Binder design against a thioredoxin domain-containing protein

The target is a thioredoxin domain-containing protein from Saccharomycetales: MSDFNDKFPTNVNPLYIPLKSSDTSLLSGGDPQELDLAKLFPGETVVFTAAPGAFTPTCTQAHIPDYLKHEKQLKDKGVARVIILCQNDAFVMNAWAKAEGYNADENYFVFASDPNLGISSQLGSDYTLNLKDKGLGERTSRWAAIVKDGKIQFLGAEPDGKYGNVVGINHILKRI

The starting minibinder is: GIDLDEFDFEALIEAIAEGNYEKEYALEDYFFENADPEEGQAFNNFLRRIRRYKAQGESPEALEYLAEKFRAYMRRLQQ

A model of the two together, with the target as the first chain:
Amino acid sequence: MSDFNDKFPTNVNPLYIPLKSSDTSLLSGGDPQELDLAKLFPGETVVFTAAPGAFTPTCTQAHIPDYLKHEKQLKDKGVARVIILCQNDAFVMNAWAKAEGYNADENYFVFASDPNLGISSQLGSDYTLNLKDKGLGERTSRWAAIVKDGKIQFLGAEPDGKYGNVVGINHILKRI
Amino acid sequence: GIDLDEFDFEALIEAIAEGNYEKEYALEDYFFENADPEEGQAFNNFLRRIRRYKAQGESPEALEYLAEKFRAYMRRLQQ
Repeated sequence: MSDFNDKFPTNVNPLYIPLKSSDTSLLSGGDPQELDLAKLFPGETVVFTAAPGAFTPTCTQAHIPDYLKHEKQLKDKGVARVIILCQNDAFVMNAWAKAEGYNADENYFVFASDPNLGISSQLGSDYTLNLKDKGLGERTSRWAAIVKDGKIQFLGAEPDGKYGNVVGINHILKRI
Repeated sequence: GIDLDEFDFEALIEAIAEGNYEKEYALEDYFFENADPEEGQAFNNFLRRIRRYKAQGESPEALEYLAEKFRAYMRRLQQ
């Protein structure tokens, strides 16, 4: 309680499959690998935007497309990477990136799995959802973070689960 | 930098406690719009702790105490 300088956890890494512009098939891709947060964070600004599930309507049609459309603005603000995070495994996340129309060798947007919700659960109960009654199991909530030099600059979750004021790209751009 | 004497911490805590998201977000936006990056970072972490305390059923006095600790931290940060 003596300071308010929280660090983003680095003991669990997202899992992702790197995108290759030469491989556009939803039915193929490489192997999952870790995105090493401890190596990524020093000296960098990183944005996380998490959603309850790949291919689900709001995530697919509103949340993620808005972020993808703002690549230039995010880069202009000095954001080194944007991590799109779901409970889904890395194979699903890789296919989802391609389905969203994002297939760039740069991998500026990293479509990544939160393995066993190991990242989101450490952030607190607001950052996971129990959607068993909808047949979806345990999921990430809709949350976003701005991490500067490994420190949490901003971290918040949508209280009603809707894509809106907390995780909205325009709000995040204002906080960078 | 944010003017700590003008910011209505009581209104913010009340809005959070009542689940009045419209009021809460308006106050949060005001703080962030007027805060330096370091102040904004600290404020977000304060908000995370306040919300955690509320979810755990902590007393109103505990929420107020956390706000007092945050204000003290912010004054040190602004020096």

All structures and binding outcomes here are computational predictions, and none has been measured.

How does F32→N, in the binder's second helix, compare with the starting design?

Result: It ranks about the same. Neither the aromatic ring nor the small amide gives a reliable placement on the target, so there are no contacts to compare. The start remains the incumbent, the best design so far.

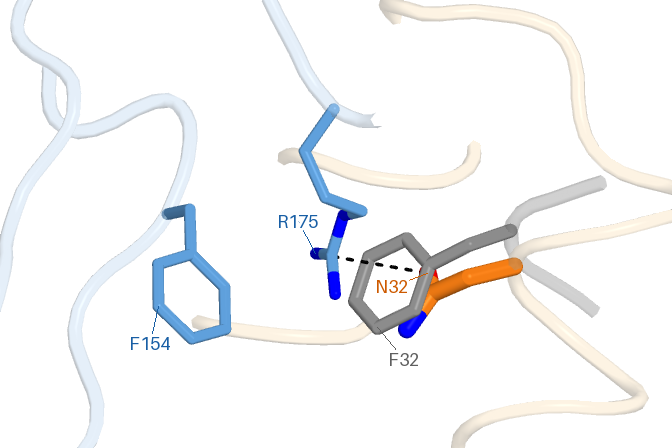
F32→N near target F154 and R175, with the old side chain gray, the new one orange and target residues blue. Only one of the repeated predictions is pictured each time, with dashes for its possible hydrogen bonds; a bond that most other predictions lack is treated as absent in the text.

What follows from R48→K in the binder's third helix?

Result: The design ranks worse. Lysine keeps the positive charge but offers fewer hydrogen-bond donors. With both placements uncertain, the loss cannot be traced to a contact.

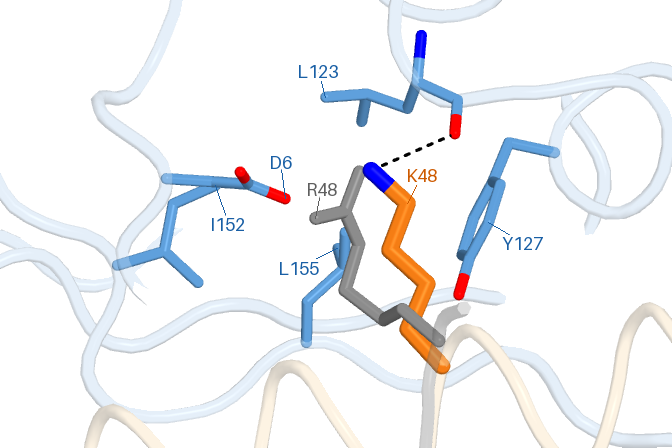
R48→K with target D6, L123, Y127, I152 and L155.

How does N45→W, in the same helix, fare?

Result: It also ranks worse. A large ring replaces a small polar group, and the binder still has no dependable position that could explain the drop.

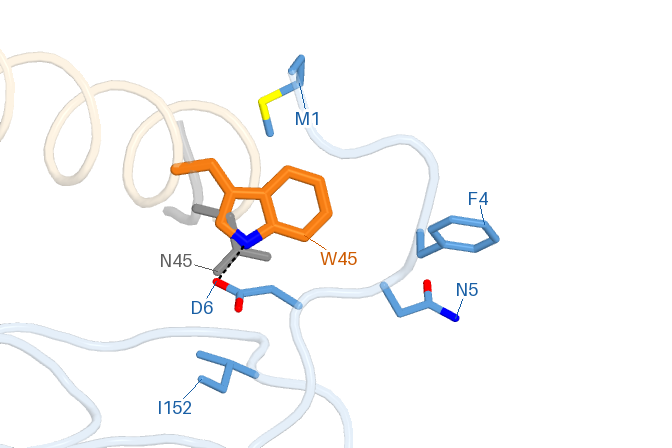
N45→W beside target M1, F4, N5, D6 and I152.

What does Y73→M do in the binder's fourth helix?

Result: The ranking worsens. Methionine gives up both ring and hydroxyl, but the docking is too uncertain to say whether either matters.

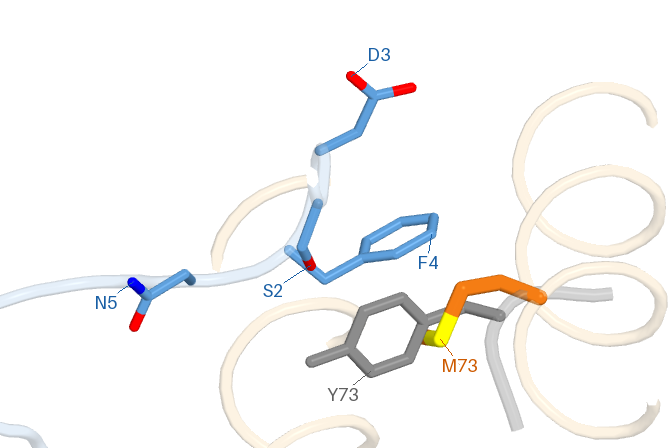
Y73→M near target S2, D3, F4 and N5.

What is the effect of Q41→A in the third helix?

Result: This ranks far better and becomes the incumbent. The binder now has a credible placement, with A41 against Q153 on a target strand. A methyl group may allow a close approach that the longer glutamine obstructed, and alanine also suits a helix.

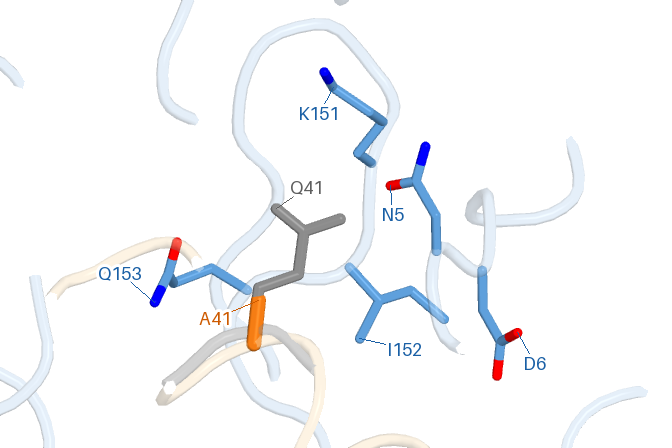
Q41→A with target N5, D6, K151, I152 and Q153.

With A41 in place, how does F70→Y in the fourth helix compare?

Result: It ranks worse. Either ring lies against F4, in the target's N-terminal loop, so the contacts do not explain the difference. One possibility is that the added hydroxyl is poorly accommodated in a nonpolar spot.

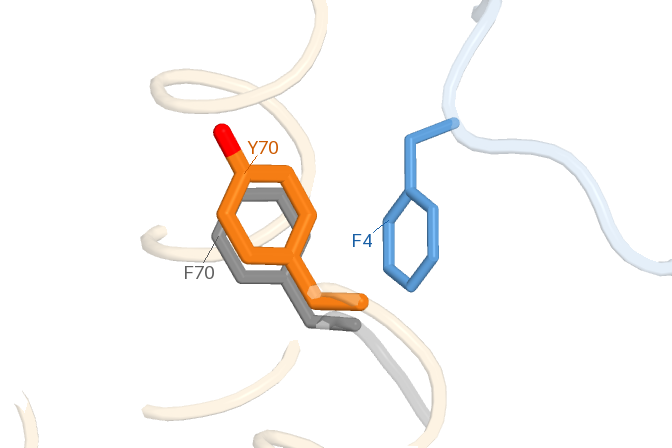
F70→Y next to target F4.

What happens with F32→Y in the second helix?

Result: The design ranks far better, and Y32 joins A41 in the incumbent. Both rings rest on target F154 and R175, and no new contact accounts for the gain. Tyrosine may suit a site bordered by both an aromatic and a charged side chain. Polarity alone did not help in F32→N, although that step lacked a settled interface.

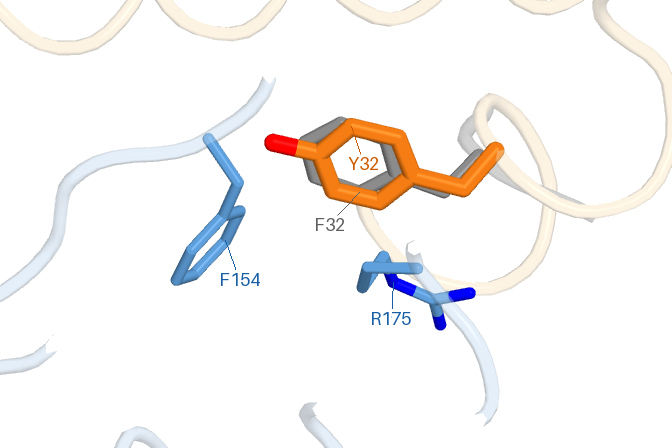
F32→Y beside target F154 and R175.

Where does N45→T, in the third helix, leave the design?

Result: It ranks better and is carried forward. Threonine keeps asparagine's hydrogen bond to the target's F4 backbone and its packing on F4, while giving up contact with D6. Elsewhere, binder R48 now meets I152, K69 meets F4, and Y73 forms a hydrogen bond with N5. A compact side chain may let these neighbors settle closer, which would also fit the earlier setback with tryptophan.

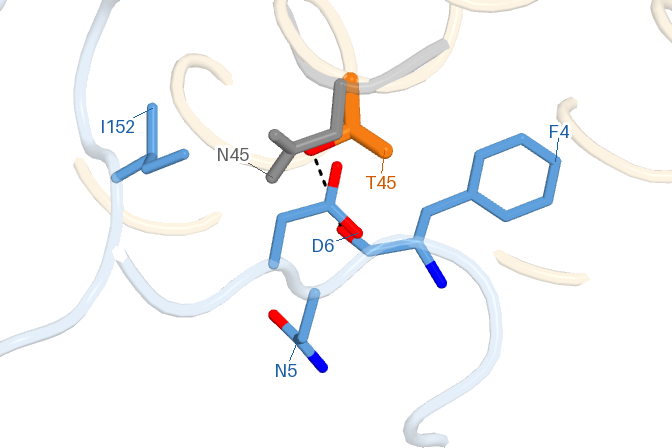
N45→T with target F4, N5, D6 and I152.

How does the incumbent respond to D29→E in the second helix?

Result: The ranking is essentially level, so D29 stays. Aspartate forms a salt bridge with R175 on a target helix, and the longer glutamate reaches K174 as well. The extra pairing brings no predicted benefit, perhaps because it is offset by the cost of restraining a more flexible side chain.

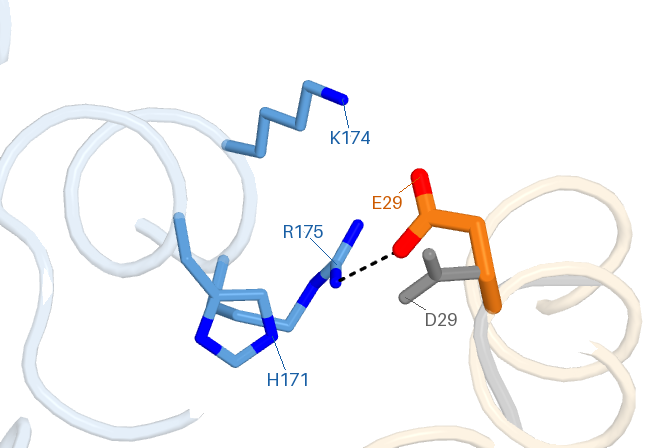
D29→E near target H171, K174 and R175.

What comes of F70→R in the fourth helix?

Result: It ranks far worse. F70 lay against target F4, whereas with arginine the binder can no longer be placed reliably. Together with the tyrosine step, this suggests that the position needs a nonpolar side chain and tolerates charge even less than a hydroxyl.

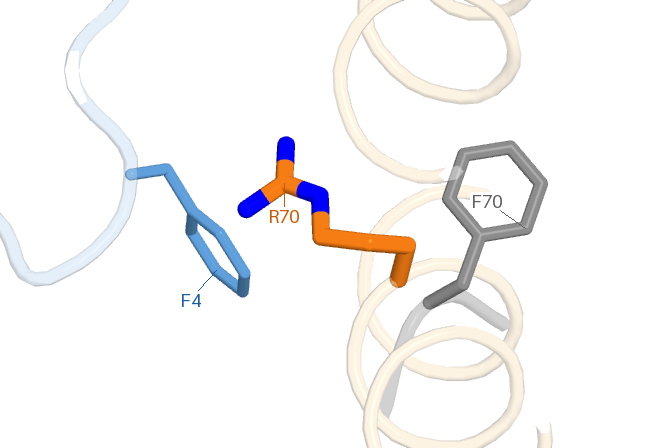
F70→R alongside target F4.

How does A42→R in the third helix turn out?

Result: This change ranks worse. Alanine only grazes target F4, while arginine presses against F4 and N5. However, binder K69 loses its contact with F4, and Y73 its hydrogen bond to N5. The long side chain probably competes with the fourth helix for the same loop.

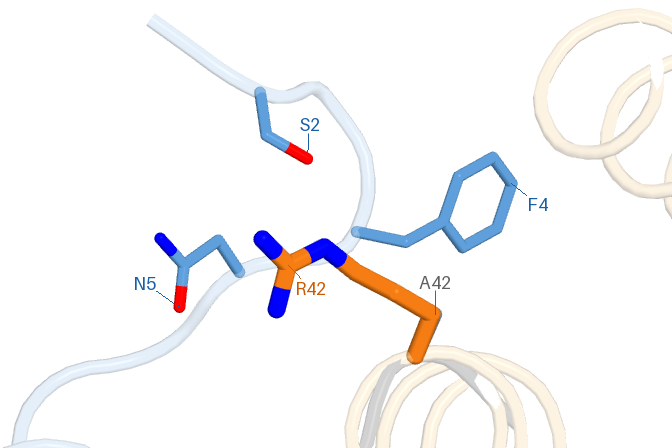
A42→R with target S2, F4 and N5.

What does Y25→F do in the second helix?

Result: It ranks much like the incumbent, which keeps Y25. Phenylalanine retains the packing on target loop residues N165 and V166 and adds P159, while binder K69 slips away from F4. The hydroxyl appears dispensable here.

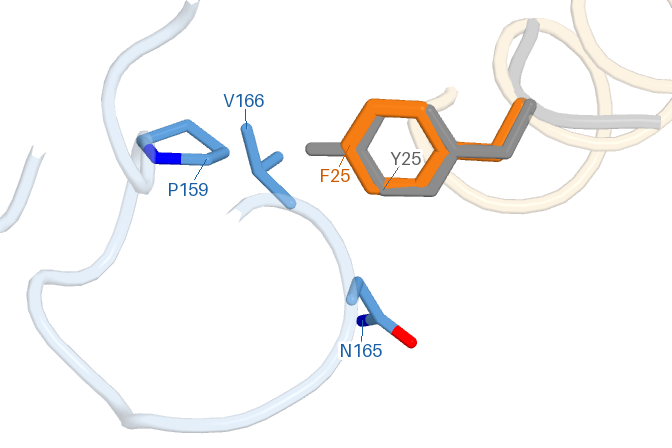
Y25→F beside target P159, N165 and V166.

How does L66→Q in the fourth helix compare?

Result: There is little change in rank, and L66 is retained. Leucine sits against target F4, but glutamine only brushes it, and binder R49 loses its salt bridge with D6. Those contacts seem less critical than the one made by F70.

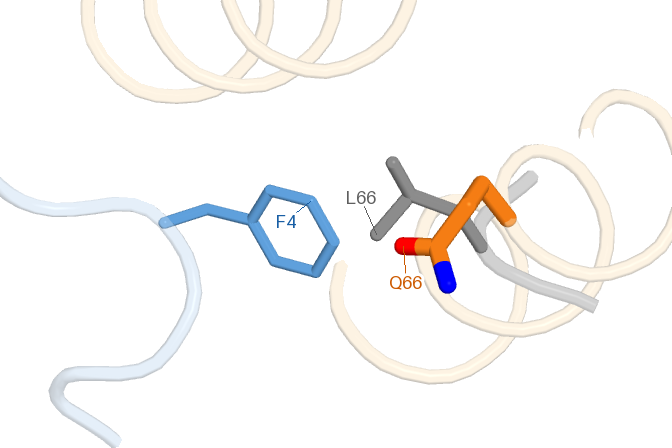
L66→Q near target F4.

What is the outcome of N44→S in the third helix?

Result: The design ranks far worse. Asparagine packs against target F154 and L155 and hydrogen-bonds to the L155 backbone, while the shorter serine bonds to the Q153 backbone instead.

Other contacts shift too. Binder T45 gains a hydrogen bond to the D6 backbone, and R48 leaves I152 and bonds to the backbones of Q122 and L123. Y25 loses N165, and Y73 loses its bond to N5. Asparagine's reach probably holds the helix in position along the strand, and the new bonds do not compensate.

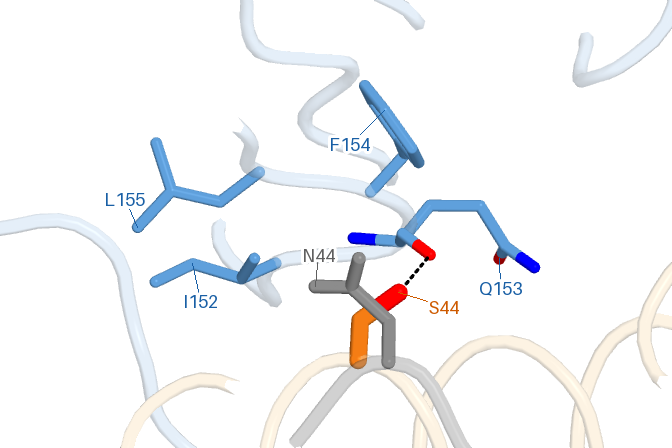
N44→S with target I152, Q153, F154 and L155.

What happens with R48→W, one turn along that helix?

Result: It ranks far worse, and the binder loses its reliable placement. Arginine pairs with target D6 while packing against I152 and L155. Tryptophan is rigid and cannot form that salt bridge. Since lysine also fell short, though in a design with no settled interface, arginine's reach and shape may matter along with its charge.

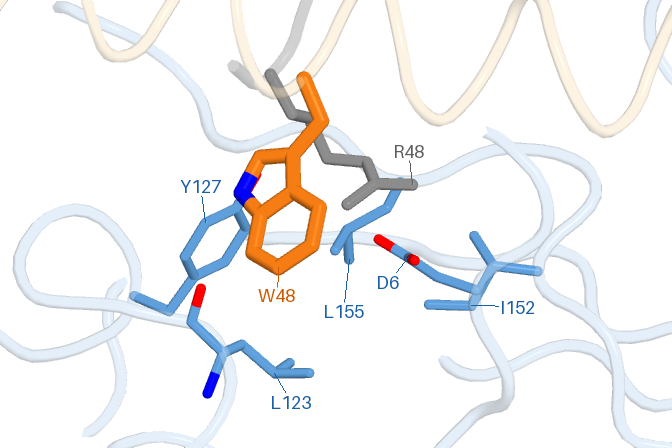
R48→W among target D6, L123, Y127, I152 and L155.

How does R49→Y, at the adjacent position, fare?

Result: It ranks worse. Arginine hydrogen-bonds to the target's D3 backbone, lies against F4 and forms a salt bridge with D6. Tyrosine keeps F4 and adds M1, but loses the D3 bond and offers D6 a neutral hydrogen bond. Because L66→Q shed the salt bridge at little cost, the D3 bond or the overall fit may be the greater loss.

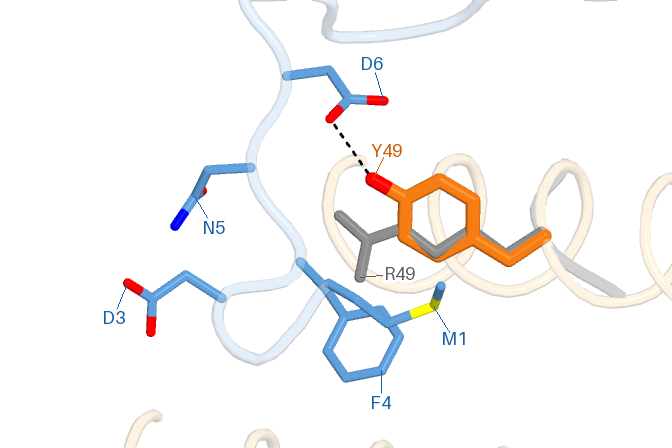
R49→Y with target M1, D3, F4, N5 and D6.

The best design overall carries F32→Y + Q41→A + N45→T, ranks far better than the start and has a confidently predicted interface: GIDLDEFDFEALIEAIAEGNYEKEYALEDYFYENADPEEGAAFNTFLRRIRRYKAQGESPEALEYLAEKFRAYMRRLQQ

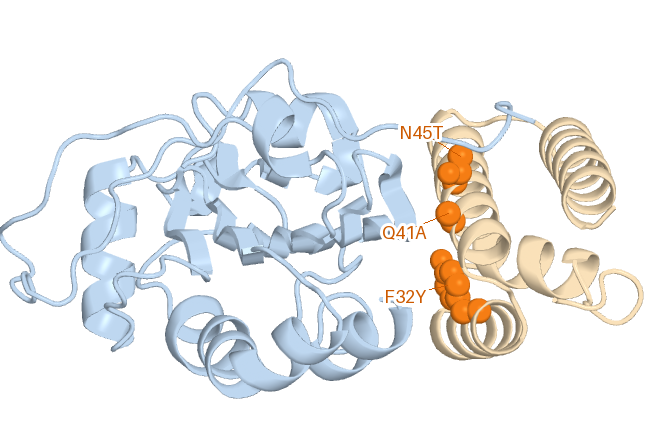
The final complex, with the target pale blue, the binder pale orange and the side chains that differ from the start as orange spheres.

The predictions favor a binder that surrounds target F4, here with T45, F46, R49, L66, K69, F70 and Y73. Position 70 does best with a nonpolar ring, and 45 with compact threonine, whereas 66 tolerates glutamine. Arginine is preferred at both 48 and 49, beside target D6.

Along the target strand from I152 to L155, the models favor a small alanine at binder position 41 and an asparagine at 44 that reaches the L155 backbone. On the second helix, they favor tyrosine at 32 against F154 and R175, and accept either acid at 29 and either tyrosine or phenylalanine at 25.

The changes to avoid, on these predictions, are added bulk at 41, 42 or 45, polarity or charge at 70, serine at 44, and aromatic replacements for the arginines at 48 and 49.